# Editing a nanobody against a Bacteroidales zincin protease

The target is a zincin superfamily protease from Bacteroidales.

Target sequence: MRVIENKYLPPAGYGAIMLFGVIFVRTGVKLSPRTIRHEEIHKRQMIEMLVLFFYLWYGIEWLIRLIQYRNRKEAYRNISFEREAYANDELTPYDRTVFAWTKYLKNND

Starting nanobody: EVQLLESGGGLVQPGGSLRLSCAASGFTDDDYYDSWVRQAPGKGPEWVSGIYGDNGETYYADSVKGRFTISRDNSKNTLYLQMNSLRAEDTAVYYCARDELEPFGFYDYYRGQGTLVTVSS

Backbone model:
Amino acid sequence: MRVIENKYLPPAGYGAIMLFGVIFVRTGVKLSPRTIRHEEIHKRQMIEMLVLFFYLWYGIEWLIRLIQYRNRKEAYRNISFEREAYANDELTPYDRTVFAWTKYLKNND
Amino acid sequence: EVQLLESGGGLVQPGGSLRLSCAASGFTDDDYYDSWVRQAPGKGPEWVSGIYGDNGETYYADSVKGRFTISRDNSKNTLYLQMNSLRAEDTAVYYCARDELEPFGFYDYYRGQGTLVTVSS
């Protein structure tokens, strides 16, 4: 995973952002190894979804989950992309199949 | 209103021990990752140790594994780093930090002002 330390991204109030498969950190910010693996999973999702469709689907699903859960944190954790990432970010290696995130679409409470 | 405040730094001889504390205020969430990051003079920041708030799992850099122990007292909202068998190379300003993940790949990052640890005879 490529991590770029810089003074411009992300905007003030944030320490890091992952954009287009690259993590941008503000000067002095260090991310945990688990956080980096989490974003590696998102990078693989992005590639499968041609980047733009990743962000579009992410946004639509987040709004759907906001309606379902009425809680910003719960909605975030239950986006299918995020479910996959949280479930697997401790694995070294993660033997991921293509479109693995689709297994996480259903609410299996 | 969010604040992280480190304490417990000082001068210690090689082989000695210190316990760092980080008091957190303004946080109400248990879905976070707390960590210690150190920066030696003239060097870049180095991640030392971390703990996840939701499951209590701990992680350590290889350089400190077996010597340092991270812990958290949720009743006091305080993060600790127990440092044993200190060496000259552990001399640095130690920062506590908290990561909170946001949608669309944003990370809220909070860092204290740091506490100086000097290991010297």

All structures and binding effects here are computed predictions rather than measurements.

## 1. D108→K

D108→K, in the binder's CDR3, is predicted to bind better and becomes the template for further edits. Both side chains lie against target Y14, and binder D29 loses its packing against target K73, so the contacts don't explain why the charge reversal helps.

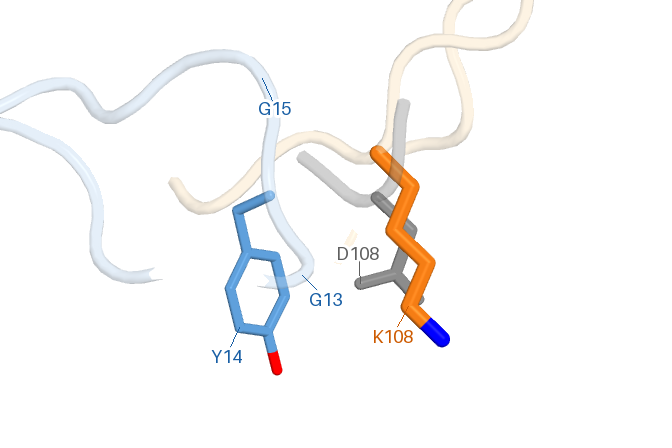
D108→K beside target G13, Y14 and G15, with the old side chain gray, the new one orange and target residues blue. Each close-up shows one of several predicted models, with close polar atoms joined by dashes; the description keeps to bonds found in a majority of the models.

## 2. F106→M

F106→M, in CDR3, comes out level in the prediction and is not kept. Methionine covers target Y14 and I17 as the ring does, suggesting that a flexible hydrophobic chain can do the same job.

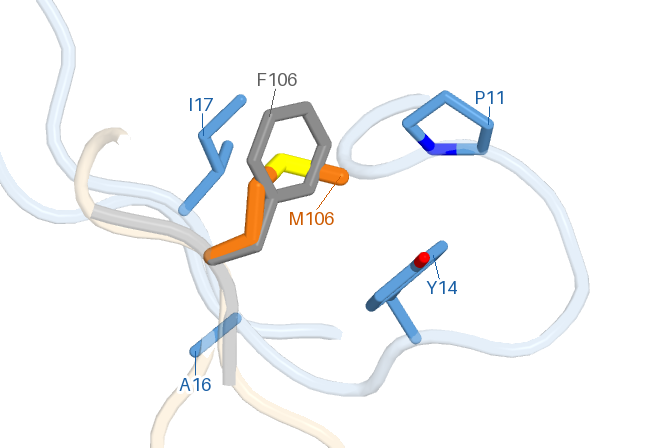
F106→M with target P11, Y14, A16 and I17.

## 3. E102→Q

With E102→Q in CDR3, the nanobody is predicted to bind worse, so glutamate stays. Glutamate rests against target Y14, whereas the neutral amide only grazes target Y14 and Y76. Since their shapes are similar, the charge may help position the side chain.

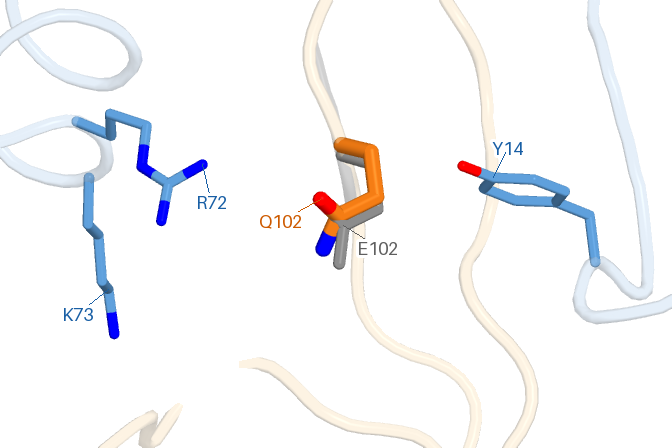
E102→Q near target Y14, R72 and K73.

## 4. F106→P

F106→P comes out far behind in the prediction and is dropped. No reliable complex emerges, so there are no new contacts to inspect. In the template, the flanking G105 and Y107 hydrogen-bond to the target backbone at M18, G15 and A16. Proline's constrained backbone probably disrupts this strand pairing.

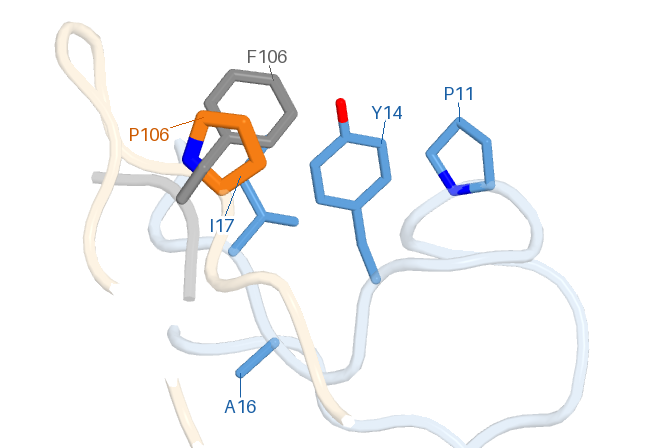
F106→P with target P11, Y14, A16 and I17.

## 5. D54→K

D54→K, in CDR2, comes out ahead in the prediction and joins the template. This is surprising, because a salt bridge to target R34 gives way to a like charge near target R77. New contacts elsewhere may compensate: binder Y59 meets target R34, and binder F106 reaches target P10.

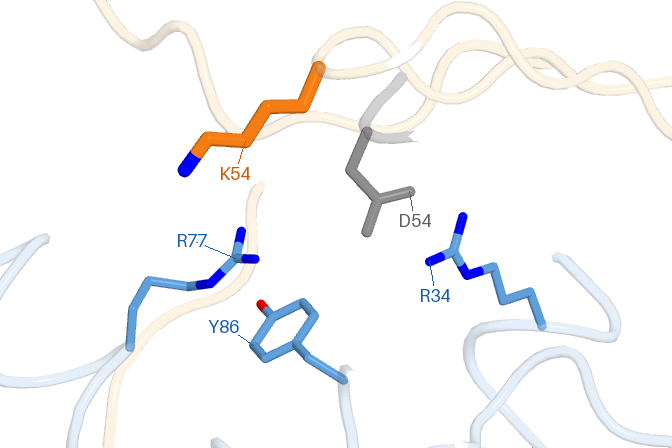
D54→K among target R34, R77 and Y86.

## 6. Y109→F

The CDR3 edit Y109→F is predicted to bind worse and is discarded. The ring still touches target V29, but removing the hydroxyl costs a hydrogen bond to the backbone of target K30. Binder R111 also loses its bond to the backbone of target G28, and both losses plausibly contribute.

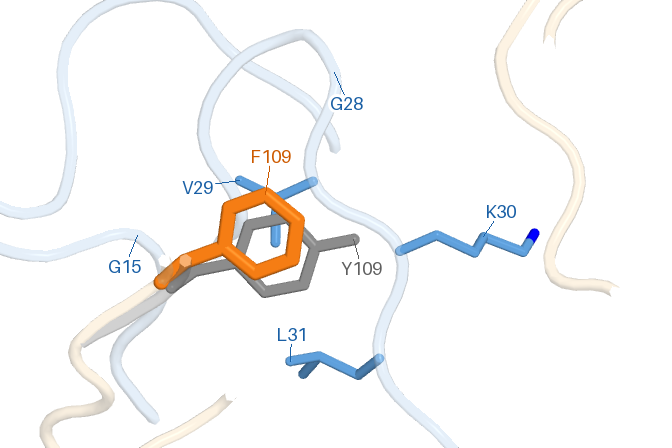
Y109→F beside target G28, V29 and K30.

## 7. Y52→D and D99→L

Together, Y52→D in CDR2 and D99→L in CDR3 are predicted to bind far better, and both enter the template. Tyrosine at 52 leans on target R34 and hydrogen-bonds to target R77, while aspartate forms a salt bridge with R34 and a hydrogen bond with target S32. At 99, a hydrogen bond to target T35 is traded for hydrophobic contact with target V29.

The binder also shifts: its D29 and D30 pair with target R77, and its D31 switches from that arginine to target R34. This trial cannot divide the credit between the edits.

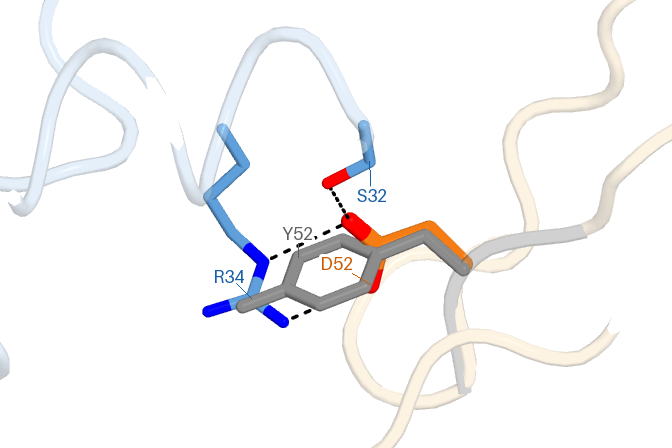
Y52→D with target S32 and R34, the old binder superimposed on the new pose.

## 8. D31→W and Y33→M

D31→W and Y33→M, both in CDR1, leave predicted binding about the same and are not kept. Tryptophan gives up the salt bridge to target R34 and contact with target Y86. Methionine stays on target L31 and S32 but swaps K30 for T35. A new hydrogen bond from binder Y59 to the backbone of target S32 may offset the losses.

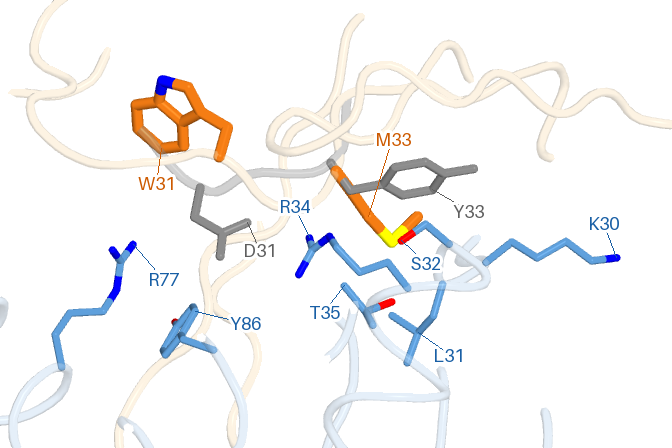
D31→W and Y33→M near target L31, S32, R34 and Y86.

## 9. L101→M and E102→V

The CDR3 pair L101→M and E102→V roughly ties in the prediction, so the template stands. Methionine adds target T35 and Y76 to leucine's contacts with H38 and Y86, with no net benefit for the pair. Valine only skims target Y14 and Y76, as glutamate does in this template.

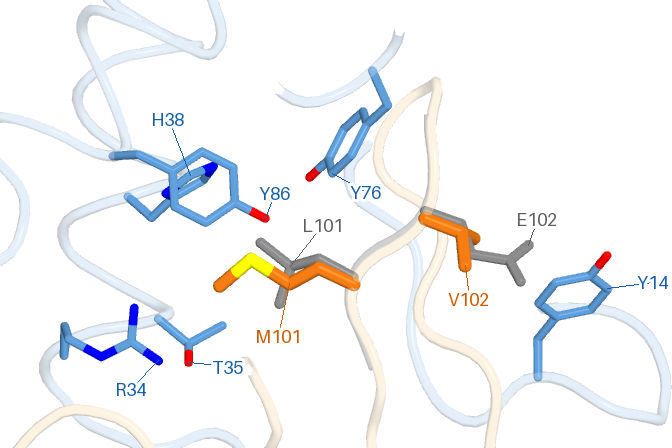
L101→M and E102→V among target Y14, H38, Y76 and Y86.

## 10. Y33→G

Y33→G makes little difference to predicted binding and is not adopted. The ring's contacts with target K30, L31 and S32 vanish, and glycine makes no lasting ones. Either that packing contributes little or adjustments elsewhere make up for it.

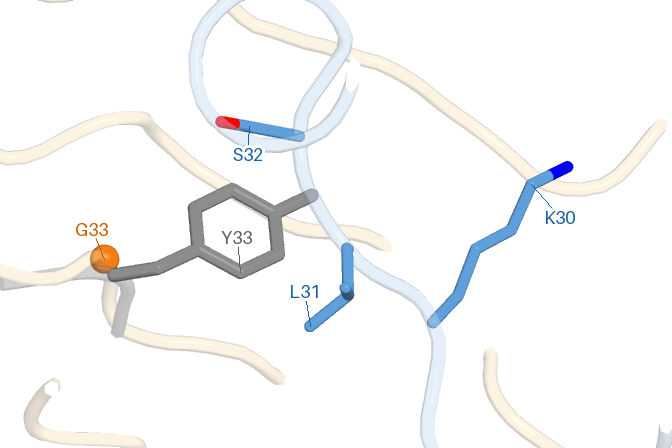
Y33→G beside target K30, L31 and S32.

## 11. L101→P

L101→P is predicted to bind better and is carried forward. Proline leaves target H38 and Y86 for target Y76, while hydrogen bonds form from binder D31 to target Y86 and from binder E102 to target Y14. Here proline may stiffen CDR3 in a shape that suits the site.

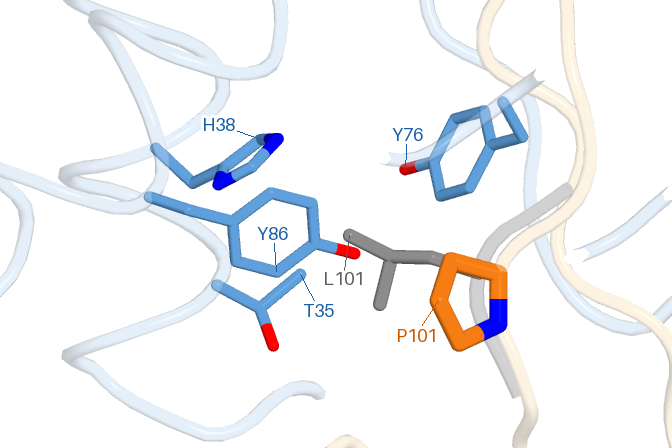
L101→P with target T35, H38, Y76 and Y86.

## 12. Y59→S

Y59→S, in CDR2, comes out even in the prediction, and tyrosine stays. The ring sits against target P33, which serine hardly reaches, so this contact appears dispensable.

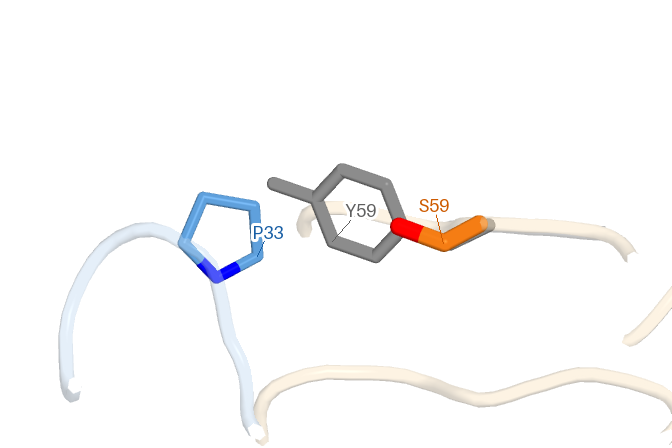
Y59→S next to target P33.

## 13. F104→Y

Predicted binding holds steady with F104→Y in CDR3, leaving the template unchanged. Tyrosine preserves the contacts with target Y58, G59 and W62, and adds hydrogen bonds to the backbone of target Y55 and G59. These may only repay the cost of taking the hydroxyl out of water.

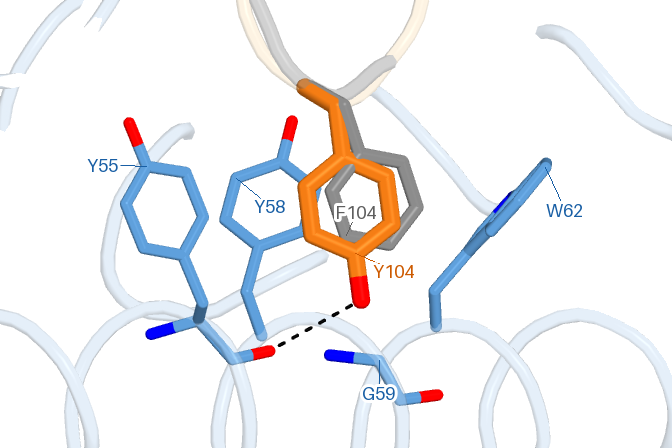
F104→Y against target Y55, Y58, G59 and W62.

## 14. D31→Y and Y107→L

D31→Y with Y107→L comes out behind in the prediction, and neither is kept. Tyrosine at 31 lies against target R77 and Y86 but loses aspartate's bonds to target R34 and Y86. Leucine at 107 keeps the backbone pairing but loses contact with target T35 and E39, including the hydrogen bond to E39. Either edit could be responsible.

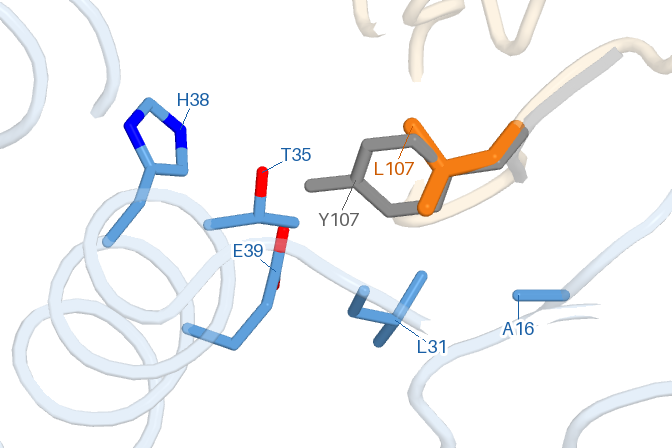
Y107→L with target A16, T35 and E39.

## 15. F106→Y

F106→Y is predicted to bind about as well as the template and is not taken up. The ring still rests on target Y14 and I17, and the hydroxyl gains no evident partner.

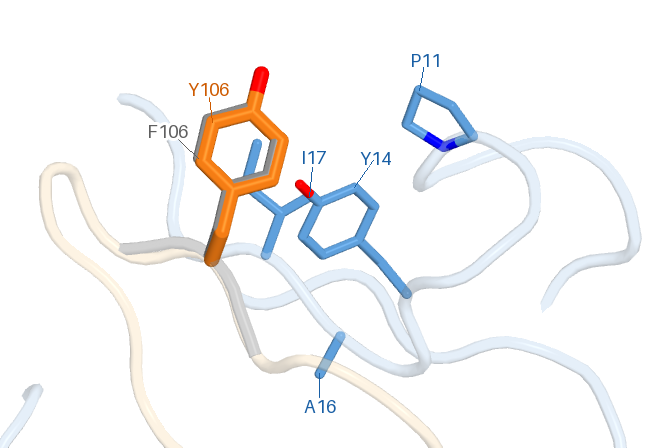
F106→Y with target P11, Y14, A16 and I17.

## 16. N55→Y

N55→Y, in CDR2, is predicted to bind worse, so asparagine remains. Its hydrogen bond to target E90 is replaced by ring contacts with target R34 and E90, and binder D52 loses its hold on target S32. The added bulk seems to disturb this polar patch.

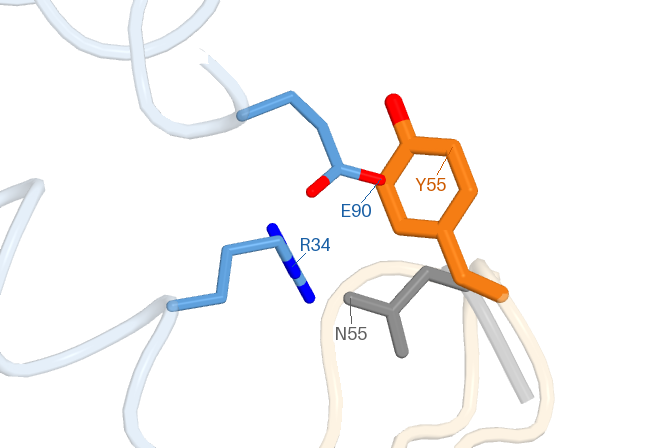
N55→Y near target R34 and E90.

## 17. D52→Y

Restoring tyrosine with D52→Y comes out behind in the prediction and is dropped. The ring touches target R34 but loses both the salt bridge to it and the hydrogen bond to target S32. Because binder L99 is still present, this supports a contribution from aspartate itself.

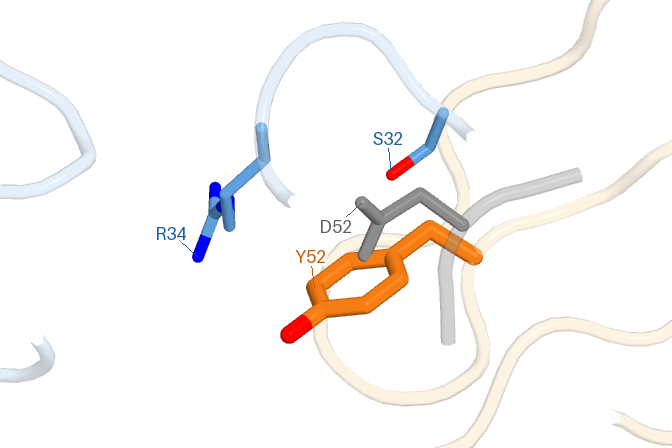
D52→Y beside target S32 and R34.

## 18. D52→L

With D52→L, the design is predicted to bind worse, and aspartate stays. Leucine is closer to aspartate in size and touches target S32 and R34, but bonds with neither. Polar chemistry therefore seems to matter more here than filling the space.

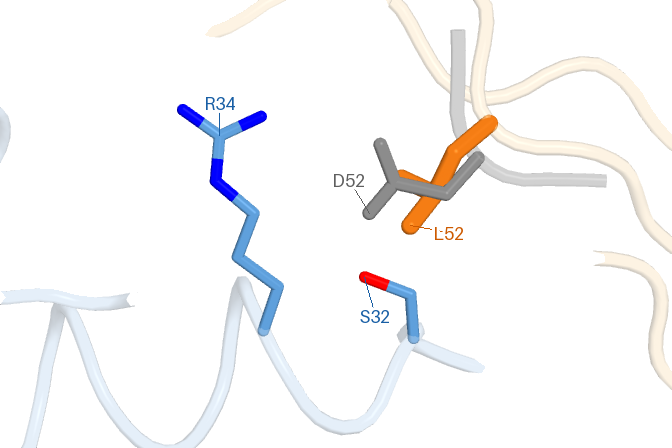
D52→L beside target S32 and R34.

## 19. F104→W

F104→W comes out level in the prediction and is not kept. The larger ring retains target Y58, G59 and W62 and also reaches target Y55, suggesting that phenylalanine already supplies the useful packing.

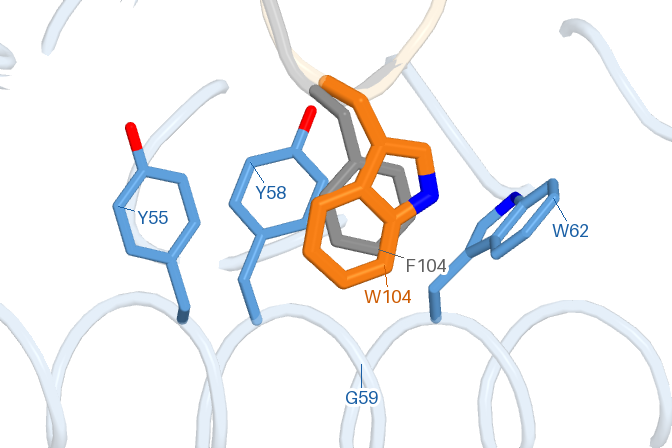
F104→W against target Y55, Y58, G59 and W62.

## What this target wants from a binder

The best design carries Y52→D, D54→K, D99→L, L101→P and D108→K, and is predicted to bind far better than the start.

Final sequence: EVQLLESGGGLVQPGGSLRLSCAASGFTDDDYYDSWVRQAPGKGPEWVSGIDGKNGETYYADSVKGRFTISRDNSKNTLYLQMNSLRAEDTAVYYCARLEPEPFGFYKYYRGQGTLVTVSS

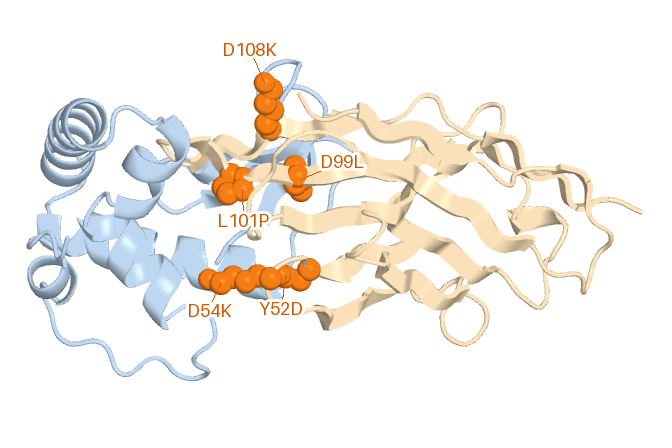
The final complex, with the target pale blue, the binder pale orange and side chains that differ from the start as orange spheres.

The predictions favor a CDR3 whose backbone, at G105, Y107 and Y109, pairs with the target stretch from G13 to M18. Any of the aromatics tried at binder 104 suits target Y58 and W62, and an aromatic or methionine at 106 suits target Y14 and I17. Proline is favored at 101, tyrosine at 109 and possibly tyrosine at 107, which is only edited in a pair. Leucine at 99 fits against target V29, though its own contribution is untested.

Around target S32, R34 and E90, the predictions favor small polar partners: aspartate at binder 52 and asparagine at 55. The CDR1 aspartates complement target R34, K73 and R77. Lysine is preferred to aspartate at binder 54 and 108 for unclear reasons, while 33 and 59 tolerate much smaller residues.

The predictions argue against proline at binder 106, tyrosine or leucine at 52, tyrosine at 55 and, at least in the earlier pose, glutamine at 102 or phenylalanine at 109.